The target was a DUF465 domain-containing protein.

Target sequence, numbered from 1 along the chain shown: MSDQEQTEIRLEFAKLKQEHADFDAAINAMIATACDPLQIQRMKKKKLILKDKLSKLEDRIIPDIIA

Starting nanobody, the first parent, also numbered straight along its chain: EVQLLESGGGLVQPGGSLRLSCAASGRLSDLVSTAWFRQAPGKERELVSEIIFGDHIEYADSVKGRFTISRDNSKNTLYLQMNSLKPEDTAVYYCNAESIIRGRPSSYWGQGTLVTVSS

A model of the two together, with the target as the first chain:
């Protein structure tokens, strides 16, 4: 895997990790405003789908052994 | 702001087909998800099919193999192809879109289009 491919994977991982944090914030806001429980559950499912995408990307990242 | 307008509903005989369209005023490709819901008389609104993150597609068990969701980003339109229709599919069908901006969720709904499956 090229250095360019590693850089692109790390950038995508960072972007999706931010989106996952955005889902956490959105779900907490929905709970705080007593949104429909079914809508909250649907958002949690989408967050889980995003977590699976992150896990697959993480498997392709070559770790920094010293860090 | 996203505005959604459904079309394509009507009366069809059992075994027939219909194609629903949902025209959007905003870019569908910028959304977390786009979906079709339906509500039959006396029942709760239920998810029919959904496209999540542009490439993850789900179907309710009751429509699997008969319905196909698709999206044309150049026309900014969501579709639901409904084949082998049954009287149980009779419902008002709603288009739904969801976004998240800086942790703020927004959900957008159309006004619905009626599908009646009867002889």
């Amino acid at each position: 895997m090229s250095d360019q491919e590693q850089t692109e994977i790390r950038l995508e991982f960072a972007k999706l990790k931010q989106e996952h944090a955005d889902f956490d914030a959105a779900i907490n806001a929905m709970i705080a405003t007593a949104c429909d429980p079914l809508q909250i559950q649907r958002m949690k499912k989408k967050k889980l789908i995003l977590k699976d995408k992150l896990s697959k990307l993480e498997d392709r990242i070559i770790p920094d052994i010293i860090a | 702001e996203v505005q959604l307008l459904e079309s394509g509903g009507g009366l069809v005989q059992p075994g027939g087909s219909l194609r629903l369209s949902c025209a959007a005023s905003g870019r569908l490709s910028d959304l977390v998800s786009t979906a079709w819901f339906r509500q039959a008389p006396g029942k709760e609104r239920e998810l029919v099919s959904e496209i999540i993150f542009g490439d993850h597609i789900e179907y309710a068990d009751s429509v699997k193999g008969r319905f196909t969701i698709s999206r044309d980003n150049s026309k900014n339109t969501l579709y639901l192809q409904m084949n082998s229709l049954k009287p149980e599919d009779t419902a008002v069908y709603y288009c739904n879109a969801e976004s998240i901006i800086r942790g703020r969720p927004s959900s957008y709904w159309g006004q619905g289009t009626l599908v009646t499956v009867s002889s």

Every structure and every outcome given here was computed by a model; none was measured in an experiment.

The first variant carried p.Ile52Val + p.Glu58Pro + p.Glu98Arg + p.Gly103Leu. In the parent, Ile52 in CDR2 lay against the target's Lys46 and Ile49, and Glu58, also in CDR2, formed a salt bridge with Lys45. In CDR3, Glu98 formed salt bridges with Arg42 and Lys46, while Gly103 shared a backbone-to-backbone hydrogen bond with Ala26. Computed binding went far down, and the parent was kept. The model no longer settled on a dependable arrangement, so no new contacts could be read. Two acids facing basic target residues had gone, one replaced by a positive charge, which probably hurt, though the four substitutions were not separated.

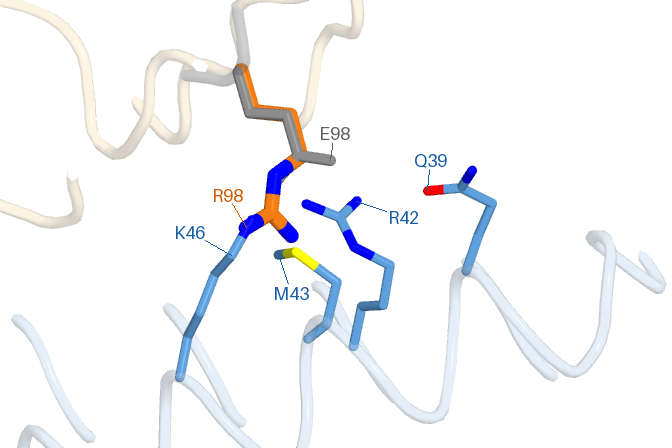
Close-up of p.Glu98Arg laid onto the parent's pose, with the old side chain in gray, the new one in orange and the target's Gln39, Arg42, Met43 and Lys46 in blue. In every panel, a dashed line is a polar contact in that particular model; the description keeps to bonds found in a majority of the models.

The next variant was p.Phe53Leu, in CDR2. Phe53 had rested on the target's Phe23, Lys46, Ile49, Leu50 and Lys53. Computed binding went up, and this variant became the parent. Leu53 kept Ile49, Leu50 and Lys53 but no longer reached Phe23 or Lys46; its backbone gained a hydrogen bond to Lys53. Leucine is still hydrophobic, which suits Ile49 and Leu50, and the added hydrogen bond may have made up for the smaller contact.

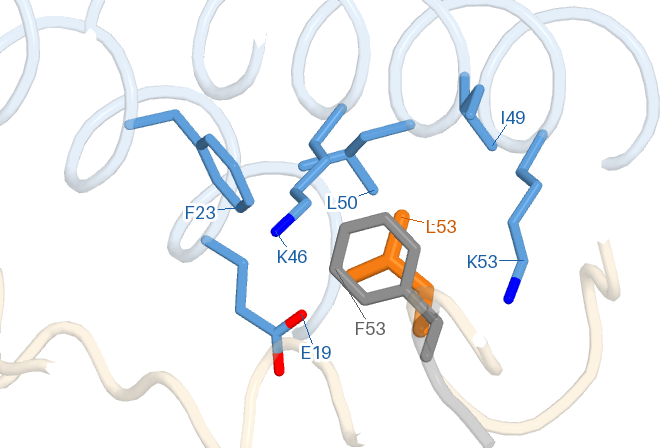
Close-up of p.Phe53Leu, with the target's Glu19, Phe23, Lys46, Ile49, Leu50 and Lys53.

From that parent came p.Leu53Phe + p.Ile100Gln + p.Pro105Ala + p.Ser106Gly. Leu53 had the contacts just described. In CDR3, Ile100 touched the target's Asp22, Phe23 and Ala26, Pro105 touched Ala26 and Met30, and Ser106 had no lasting contact. The prediction moved up again, and the four substitutions were carried forward. Phe53 recovered its full set of five neighbors; Gln100 met Asp22, Phe23 and Met43; Ala105 made only slight contact with Ala26, Met30 and Met43; Gly106 touched nothing steadily. Elsewhere, Val32 reached Lys46, Phe37 reached Arg42 and Asn96 hydrogen-bonded to Arg42, while the Ser33 bond to Lys46 and the Gly103 bond to Ala26 were lost. Polar Gln100 may suit the ground beside charged Asp22, but the gain belongs to the set.

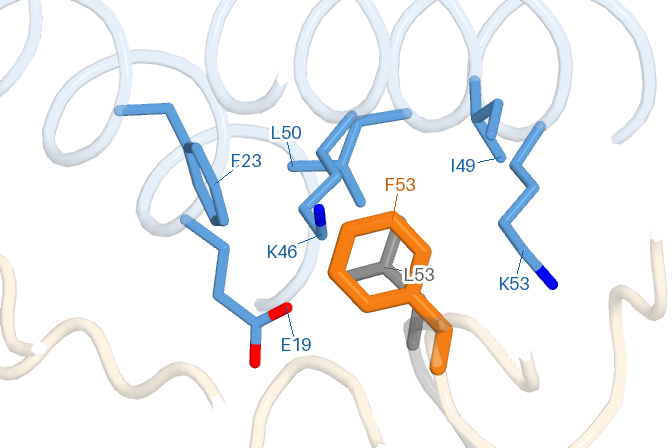
Close-up of p.Leu53Phe, with the target's Glu19, Phe23, Lys46, Ile49, Leu50 and Lys53.

The next substitution, p.Glu58Asp, shortened a CDR2 acid that formed a salt bridge with the target's Lys45. Computed binding rose, and Asp58 entered the parent. It kept the salt bridge. Around it, Ser33 regained its hydrogen bond to Lys46, Ile52 came to touch Lys45, and Glu50 exchanged a salt bridge with Lys46 for one with Lys45; Gln100 lost Met43. The charge was unchanged, so the shorter side chain probably helped by letting its neighbors gather around Lys45.

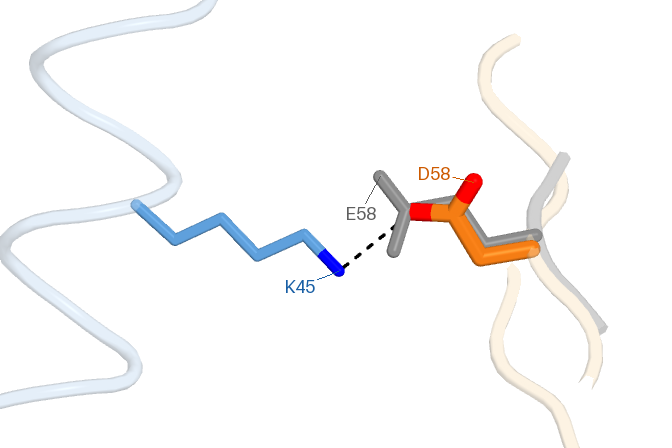
Close-up of p.Glu58Asp, with the target's Lys45.

In CDR3, p.Ala105Pro was tried on its own. Ala105 now rested on the target's Met43. Computed binding went down, and alanine stayed in the parent. Pro105 lay against Ala26 and Met30 instead, and Gly103 recovered its backbone-to-backbone hydrogen bond with Ala26. On paper those are more contacts, not fewer, so the contacts do not explain the drop.

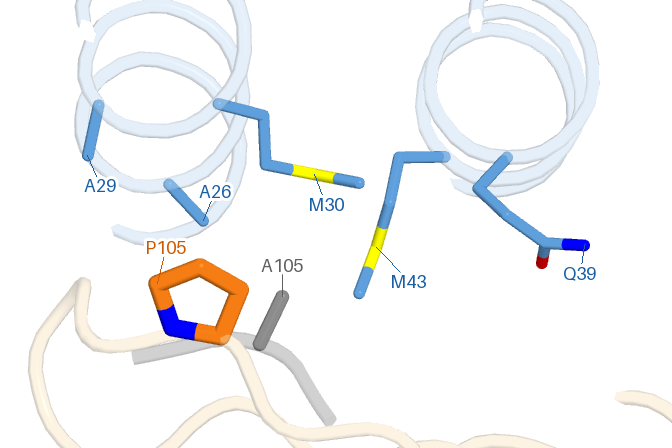
Close-up of p.Ala105Pro, with the target's Ala26, Ala29, Met30, Gln39 and Met43.

A four-part variant followed: p.Ile52Gly + p.Glu98Asp + p.Gly103Gln + p.Ser107Pro. Ile52 covered the target's Lys45, Lys46 and Ile49. Glu98 lay along Arg42 and formed salt bridges with it and Lys46. Gly103 lightly brushed Asp22, Ala25 and Ala26, and Ser107 sat on Gln39. The prediction fell steeply, leaving the parent as it was. No trustworthy pose came back, so the new contacts are unknown. Glycine has no side chain with which to cover Ile49, a likely part of the loss, but nothing here isolates it.

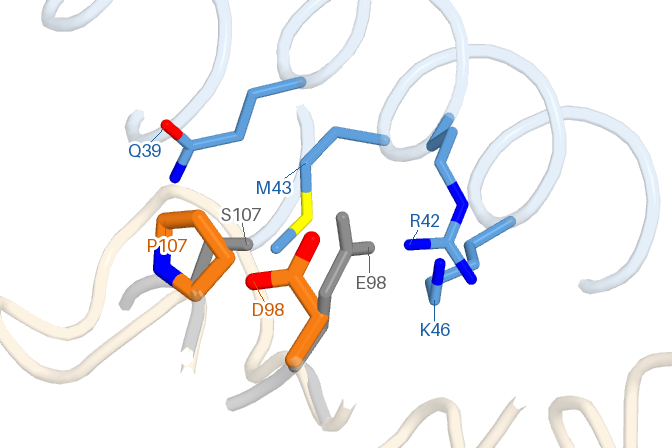
Close-up of p.Glu98Asp and p.Ser107Pro laid onto the parent's pose, with the target's Gln39, Arg42, Met43 and Lys46.

The variant p.Asp55Ser changed a CDR2 acid whose one contact was a salt bridge with the target's Lys53. Computed binding went down, and Asp55 was retained. Ser55 had no steady contact with the target. Serine carries no charge, so the loss of the salt bridge is the probable reason.

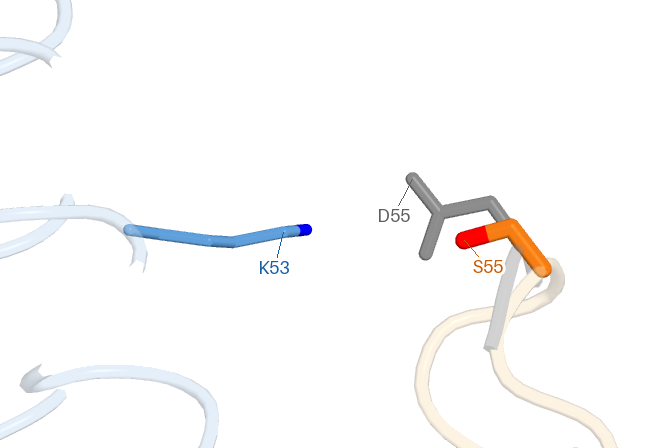
Close-up of p.Asp55Ser, with the target's Lys53.

Two CDR3 positions changed together in p.Gln100Ile + p.Ala105Leu. Gln100 touched the target's Asp22 and Phe23, and Ala105 touched Met43. Computed binding dropped by a large margin, and the parent stood. Ile100 added Ala26 to its neighbors and Leu105 kept Met43, while the backbone of Gly103 gained a hydrogen bond to Asp22. In CDR1 and CDR2, however, Val32 left Lys46, Ile52 left Lys45, and Glu50 traded its salt bridge with Lys45 for one with Lys46. More hydrophobic bulk in CDR3 seems not to have repaid those shifts; which of the two substitutions mattered more is unknown.

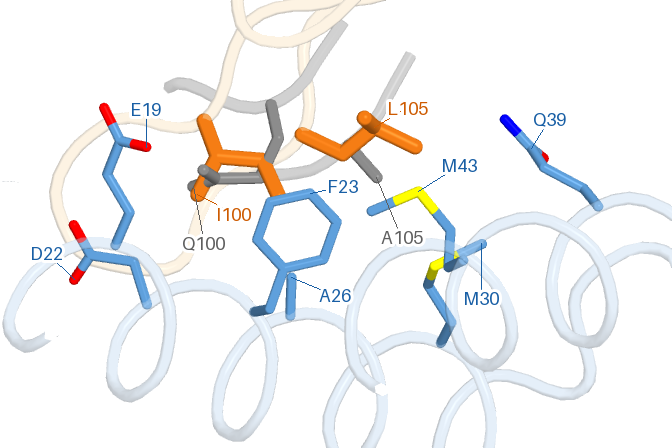
Close-up of p.Gln100Ile and p.Ala105Leu, with the target's Glu19, Asp22, Phe23, Ala26, Met30, Gln39 and Met43.

In CDR1, p.Ser33Arg replaced a small residue that hydrogen-bonded to the target's Lys46. The result was a large fall in computed binding, and Ser33 remained. The model gave no reliable placement for Arg33. A long, positively charged side chain beside Lys46 would be expected to meet repulsion.

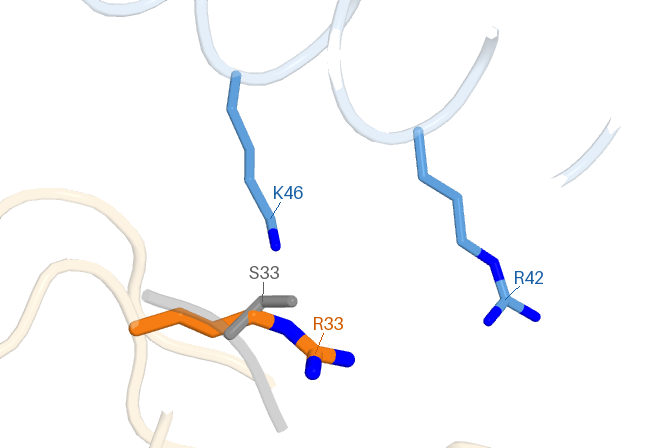
Close-up of p.Ser33Arg, with the target's Arg42 and Lys46.

Next came p.Asp58Thr + p.Ser99Arg + p.Arg102Met + p.Ala105Ser. Asp58 held its salt bridge with the target's Lys45; in CDR3, Ser99 grazed Met43, Arg102 grazed Asp22, and Ala105 rested on Met43. Computed binding went far down, so none of the four was kept. Thr58 had only a faint contact with Lys45, Arg99 and Met102 had none that lasted, and Ser105 still lay on Met43. Glu50 again moved from Lys45 to Lys46. Losing the negative charge at 58 is a plausible cause, but the other substitutions cannot be ruled out.

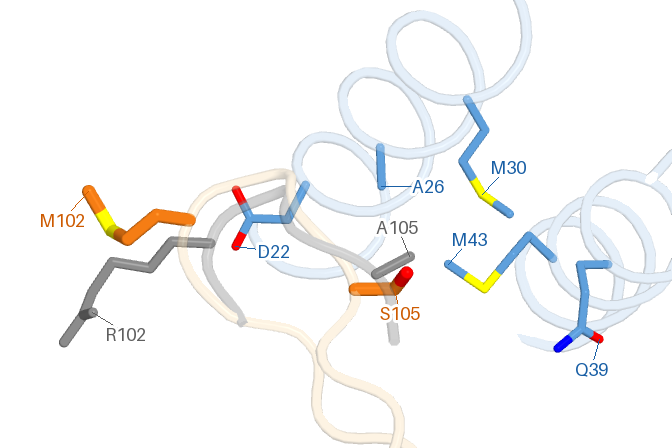
Close-up of p.Ala105Ser and p.Arg102Met, with the target's Asp22, Ala26, Met30, Gln39 and Met43.

The single substitution p.Asn96Lys fell at the start of CDR3, where Asn96 hydrogen-bonded to the target's Arg42. Computed binding fell sharply, and the parent kept its asparagine. Lys96 found no steady partner. Phe37 and Glu50 both lost their contacts with Arg42, and Ser33 lost its hydrogen bond to Lys46, although Glu50 gained a salt bridge there. A new positive charge close to Arg42 probably pushed this part of the interface apart.

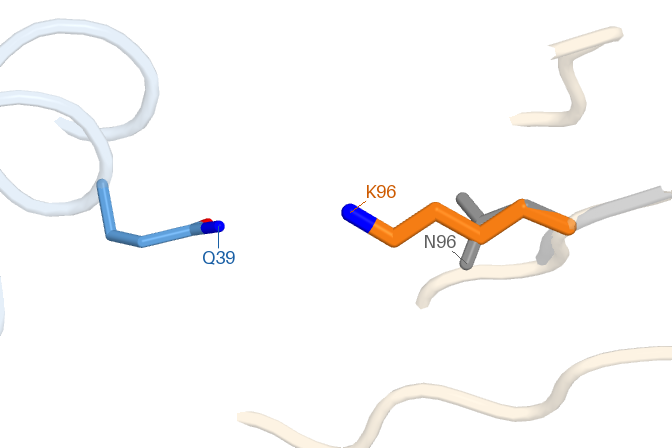
Close-up of p.Asn96Lys, with the old binder laid onto the new pose and the target's Gln39 shown.

Position 33 changed again in p.Ser33Glu + p.Arg102Met. Ser33 was hydrogen-bonded to the target's Lys46, and Arg102 only skimmed Asp22. The prediction was much lower, and the parent was unchanged. The modelled pose was too uncertain to give contacts for either new residue. Glu33 had the opposite charge to Lys46, so charge alone does not account for the result, and Met102 may have contributed.

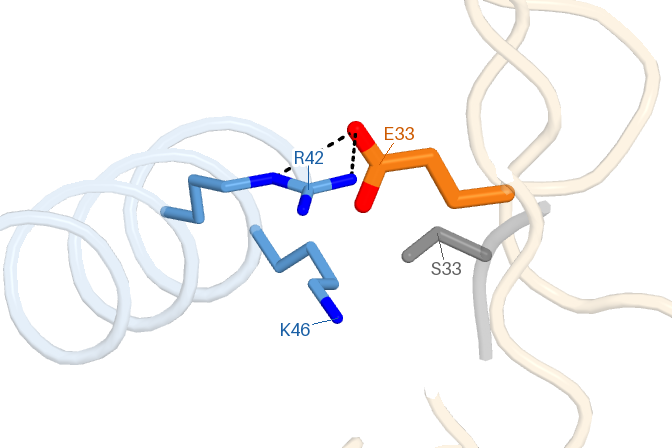
Close-up of p.Ser33Glu, with the target's Arg42 and Lys46.

The following variant was p.Glu50Asp + p.Phe53Met + p.Asp55Glu + p.Gly106Lys. In CDR2, Glu50 formed salt bridges with the target's Arg42 and Lys45, Phe53 covered Phe23, Lys46, Ile49 and Leu50, and Asp55 paired with Lys53. In CDR3, Gly106 passed close to Gln39. Computed binding went down by a wide margin, and the parent held. No firm pose emerged. Methionine lacks the aromatic ring that had faced Phe23, and Lys106 added positive charge near a basic surface; either could have hurt, but the set does not say which did.

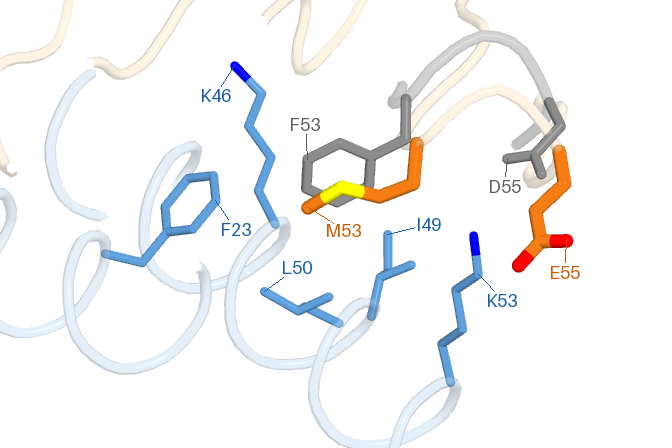
Close-up of p.Phe53Met and p.Asp55Glu, with the target's Phe23, Lys46, Ile49, Leu50 and Lys53.

A smaller set, p.Glu50Asp + p.Asp55Gln, touched two of the same CDR2 acids: Glu50, paired with the target's Arg42 and Lys45, and Asp55, paired with Lys53. Computed binding again went far down, and both parent residues stayed. The model could not place the variant with confidence. Glutamine is uncharged and cannot form a salt bridge with Lys53, which fits the earlier fall with Ser55; the share due to Asp50 remained open.

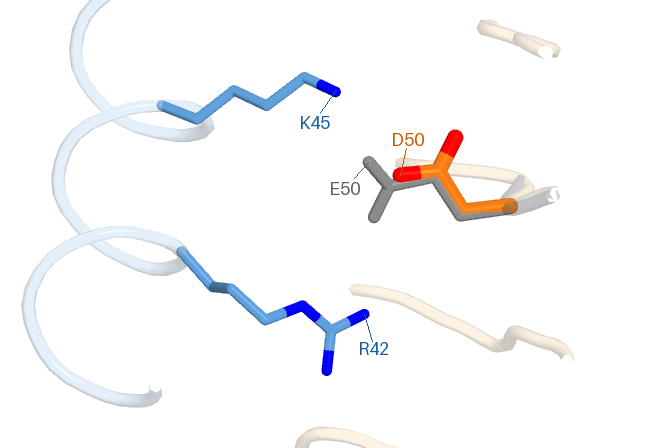
Close-up of p.Glu50Asp laid onto the parent's pose, with the target's Arg42 and Lys45.

The variant p.Glu98Asp tested this CDR3 position alone. Glu98 lay along the target's Arg42 and formed salt bridges with Arg42 and Lys46. Computed binding went down, and glutamate was kept. Asp98 preserved both salt bridges but not the packing on Arg42, and Ala105 lost Met43. The charge was the same, so the shorter reach of aspartate is the likely reason.

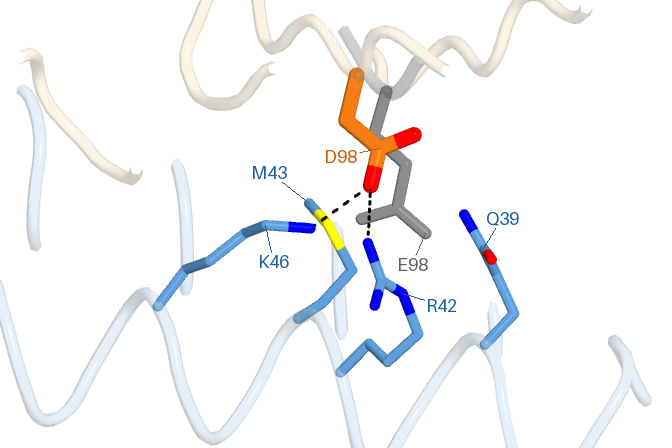
Close-up of p.Glu98Asp, with the target's Gln39, Arg42, Met43 and Lys46.

Then came p.Thr34Met + p.Glu50Asp. Thr34, in CDR1, had no lasting contact with the target; Glu50 formed salt bridges with Arg42 and Lys45. Computed binding went up, and the pair joined the parent. Met34 still did not touch the target. Asp50 kept both salt bridges and also packed on Arg42, while the framework residues Phe37 and Trp109 came to rest on Leu38. Asn96 lost its hydrogen bond to Arg42. The new contact with Leu38 may account for the rise, but the two substitutions were never tested apart.

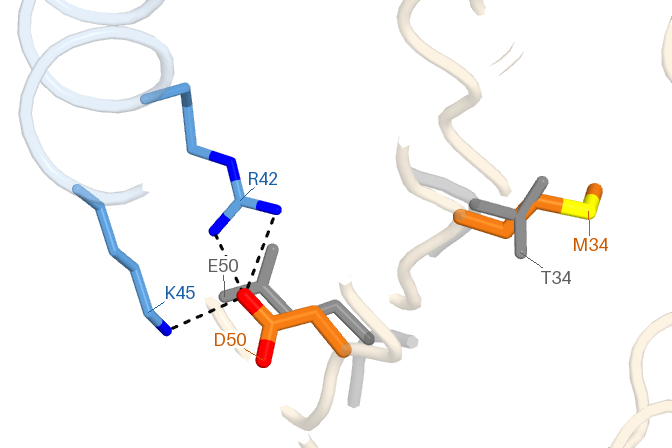
Close-up of p.Glu50Asp and p.Thr34Met, with the target's Arg42 and Lys45.

In CDR3, p.Ser99Tyr replaced a small residue that only just reached the target's Met43. Computed binding went far down, and Ser99 stayed. No dependable pose was returned. Tyrosine is much larger than serine, and its bulk may not have been accommodated here.

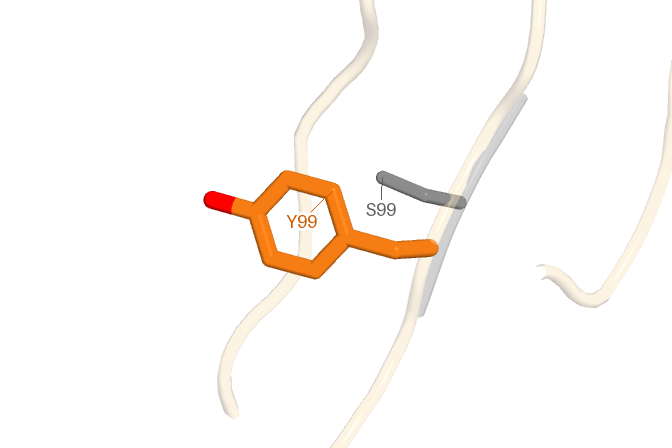
Close-up of p.Ser99Tyr, with no target residue close enough to be drawn.

The CDR1 substitution p.Val32Leu was next; Val32 packed on the target's Phe23 and Lys46. Computed binding declined, and valine was retained. Leu32 touched the same two residues, and the one recorded loss was Ala105's contact with Met43. The contacts at position 32 itself do not explain the result.

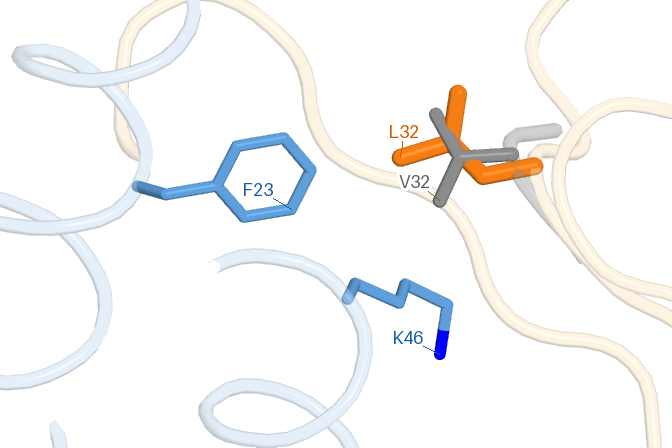
Close-up of p.Val32Leu, with the target's Phe23 and Lys46.

The variant after that, p.Asp50Glu + p.Gly103Asn, returned position 50 to glutamate and altered CDR3. Asp50 packed on the target's Arg42 and formed salt bridges with Arg42 and Lys45; Gly103 lightly touched Asp22, Ala25 and Ala26. Computed binding fell a long way, and the parent was not replaced. Glu50 paired with Arg42 and Lys46, and Asn103 lay on Ala25. Asn96 regained its hydrogen bond to Arg42, and the side chain of Gln100 gained one to the backbone of Asp22. Against this, Phe37 and Trp109 left Leu38, and Ser107 left Gln39. Those losses may outweigh the new polar contacts, though the two substitutions remain entangled.

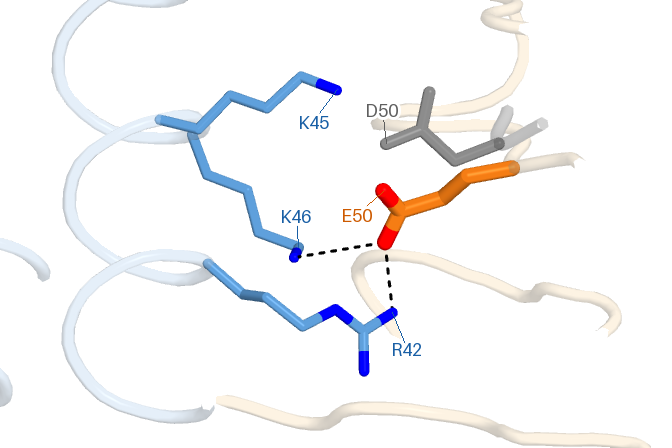
Close-up of p.Asp50Glu, with the target's Arg42, Lys45 and Lys46.

The parent at this point was the best design overall. It differed from the starting nanobody by p.Thr34Met + p.Glu50Asp + p.Glu58Asp + p.Ile100Gln + p.Pro105Ala + p.Ser106Gly, and its computed binding was far above the start.

Best design: EVQLLESGGGLVQPGGSLRLSCAASGRLSDLVSMAWFRQAPGKERELVSDIIFGDHIDYADSVKGRFTISRDNSKNTLYLQMNSLKPEDTAVYYCNAESQIRGRAGSYWGQGTLVTVSS

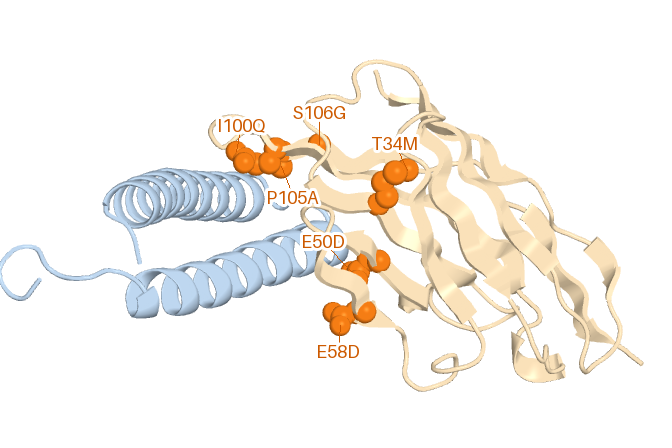
The whole final complex, with the target in pale blue, the binder in pale orange and the side chains that differ from the start as orange spheres.

The predictions favored a binder that set acids against this target's row of basic residues. Asp50 faced Arg42 and Lys45, Asp55 faced Lys53, Asp58 faced Lys45, and Glu98 faced Arg42 and Lys46. Length mattered as well as charge: aspartate did better than glutamate at 58, and glutamate better than aspartate at 98. At 50, aspartate rose only alongside Met34 and fell in two other sets, so its own value is unsettled. Between the charges, the predictions favored hydrophobic cover: Val32 on Phe23, Ile52 on Ile49, and a large hydrophobic residue at 53 over Ile49 and Leu50. Phenylalanine and leucine both served at 53, and the choice between them was never cleanly made. In CDR3, Gln100 and a small Ala105 were favored as part of a set, and restoring proline at 105 lowered the prediction. Small residues also held their places at 33 and 99. Gly103 was never bettered, but its replacements always came with other substitutions. What the predictions spoke against most clearly was added positive charge at 33 or 96, bulk at 99, and the loss of the acid at 55.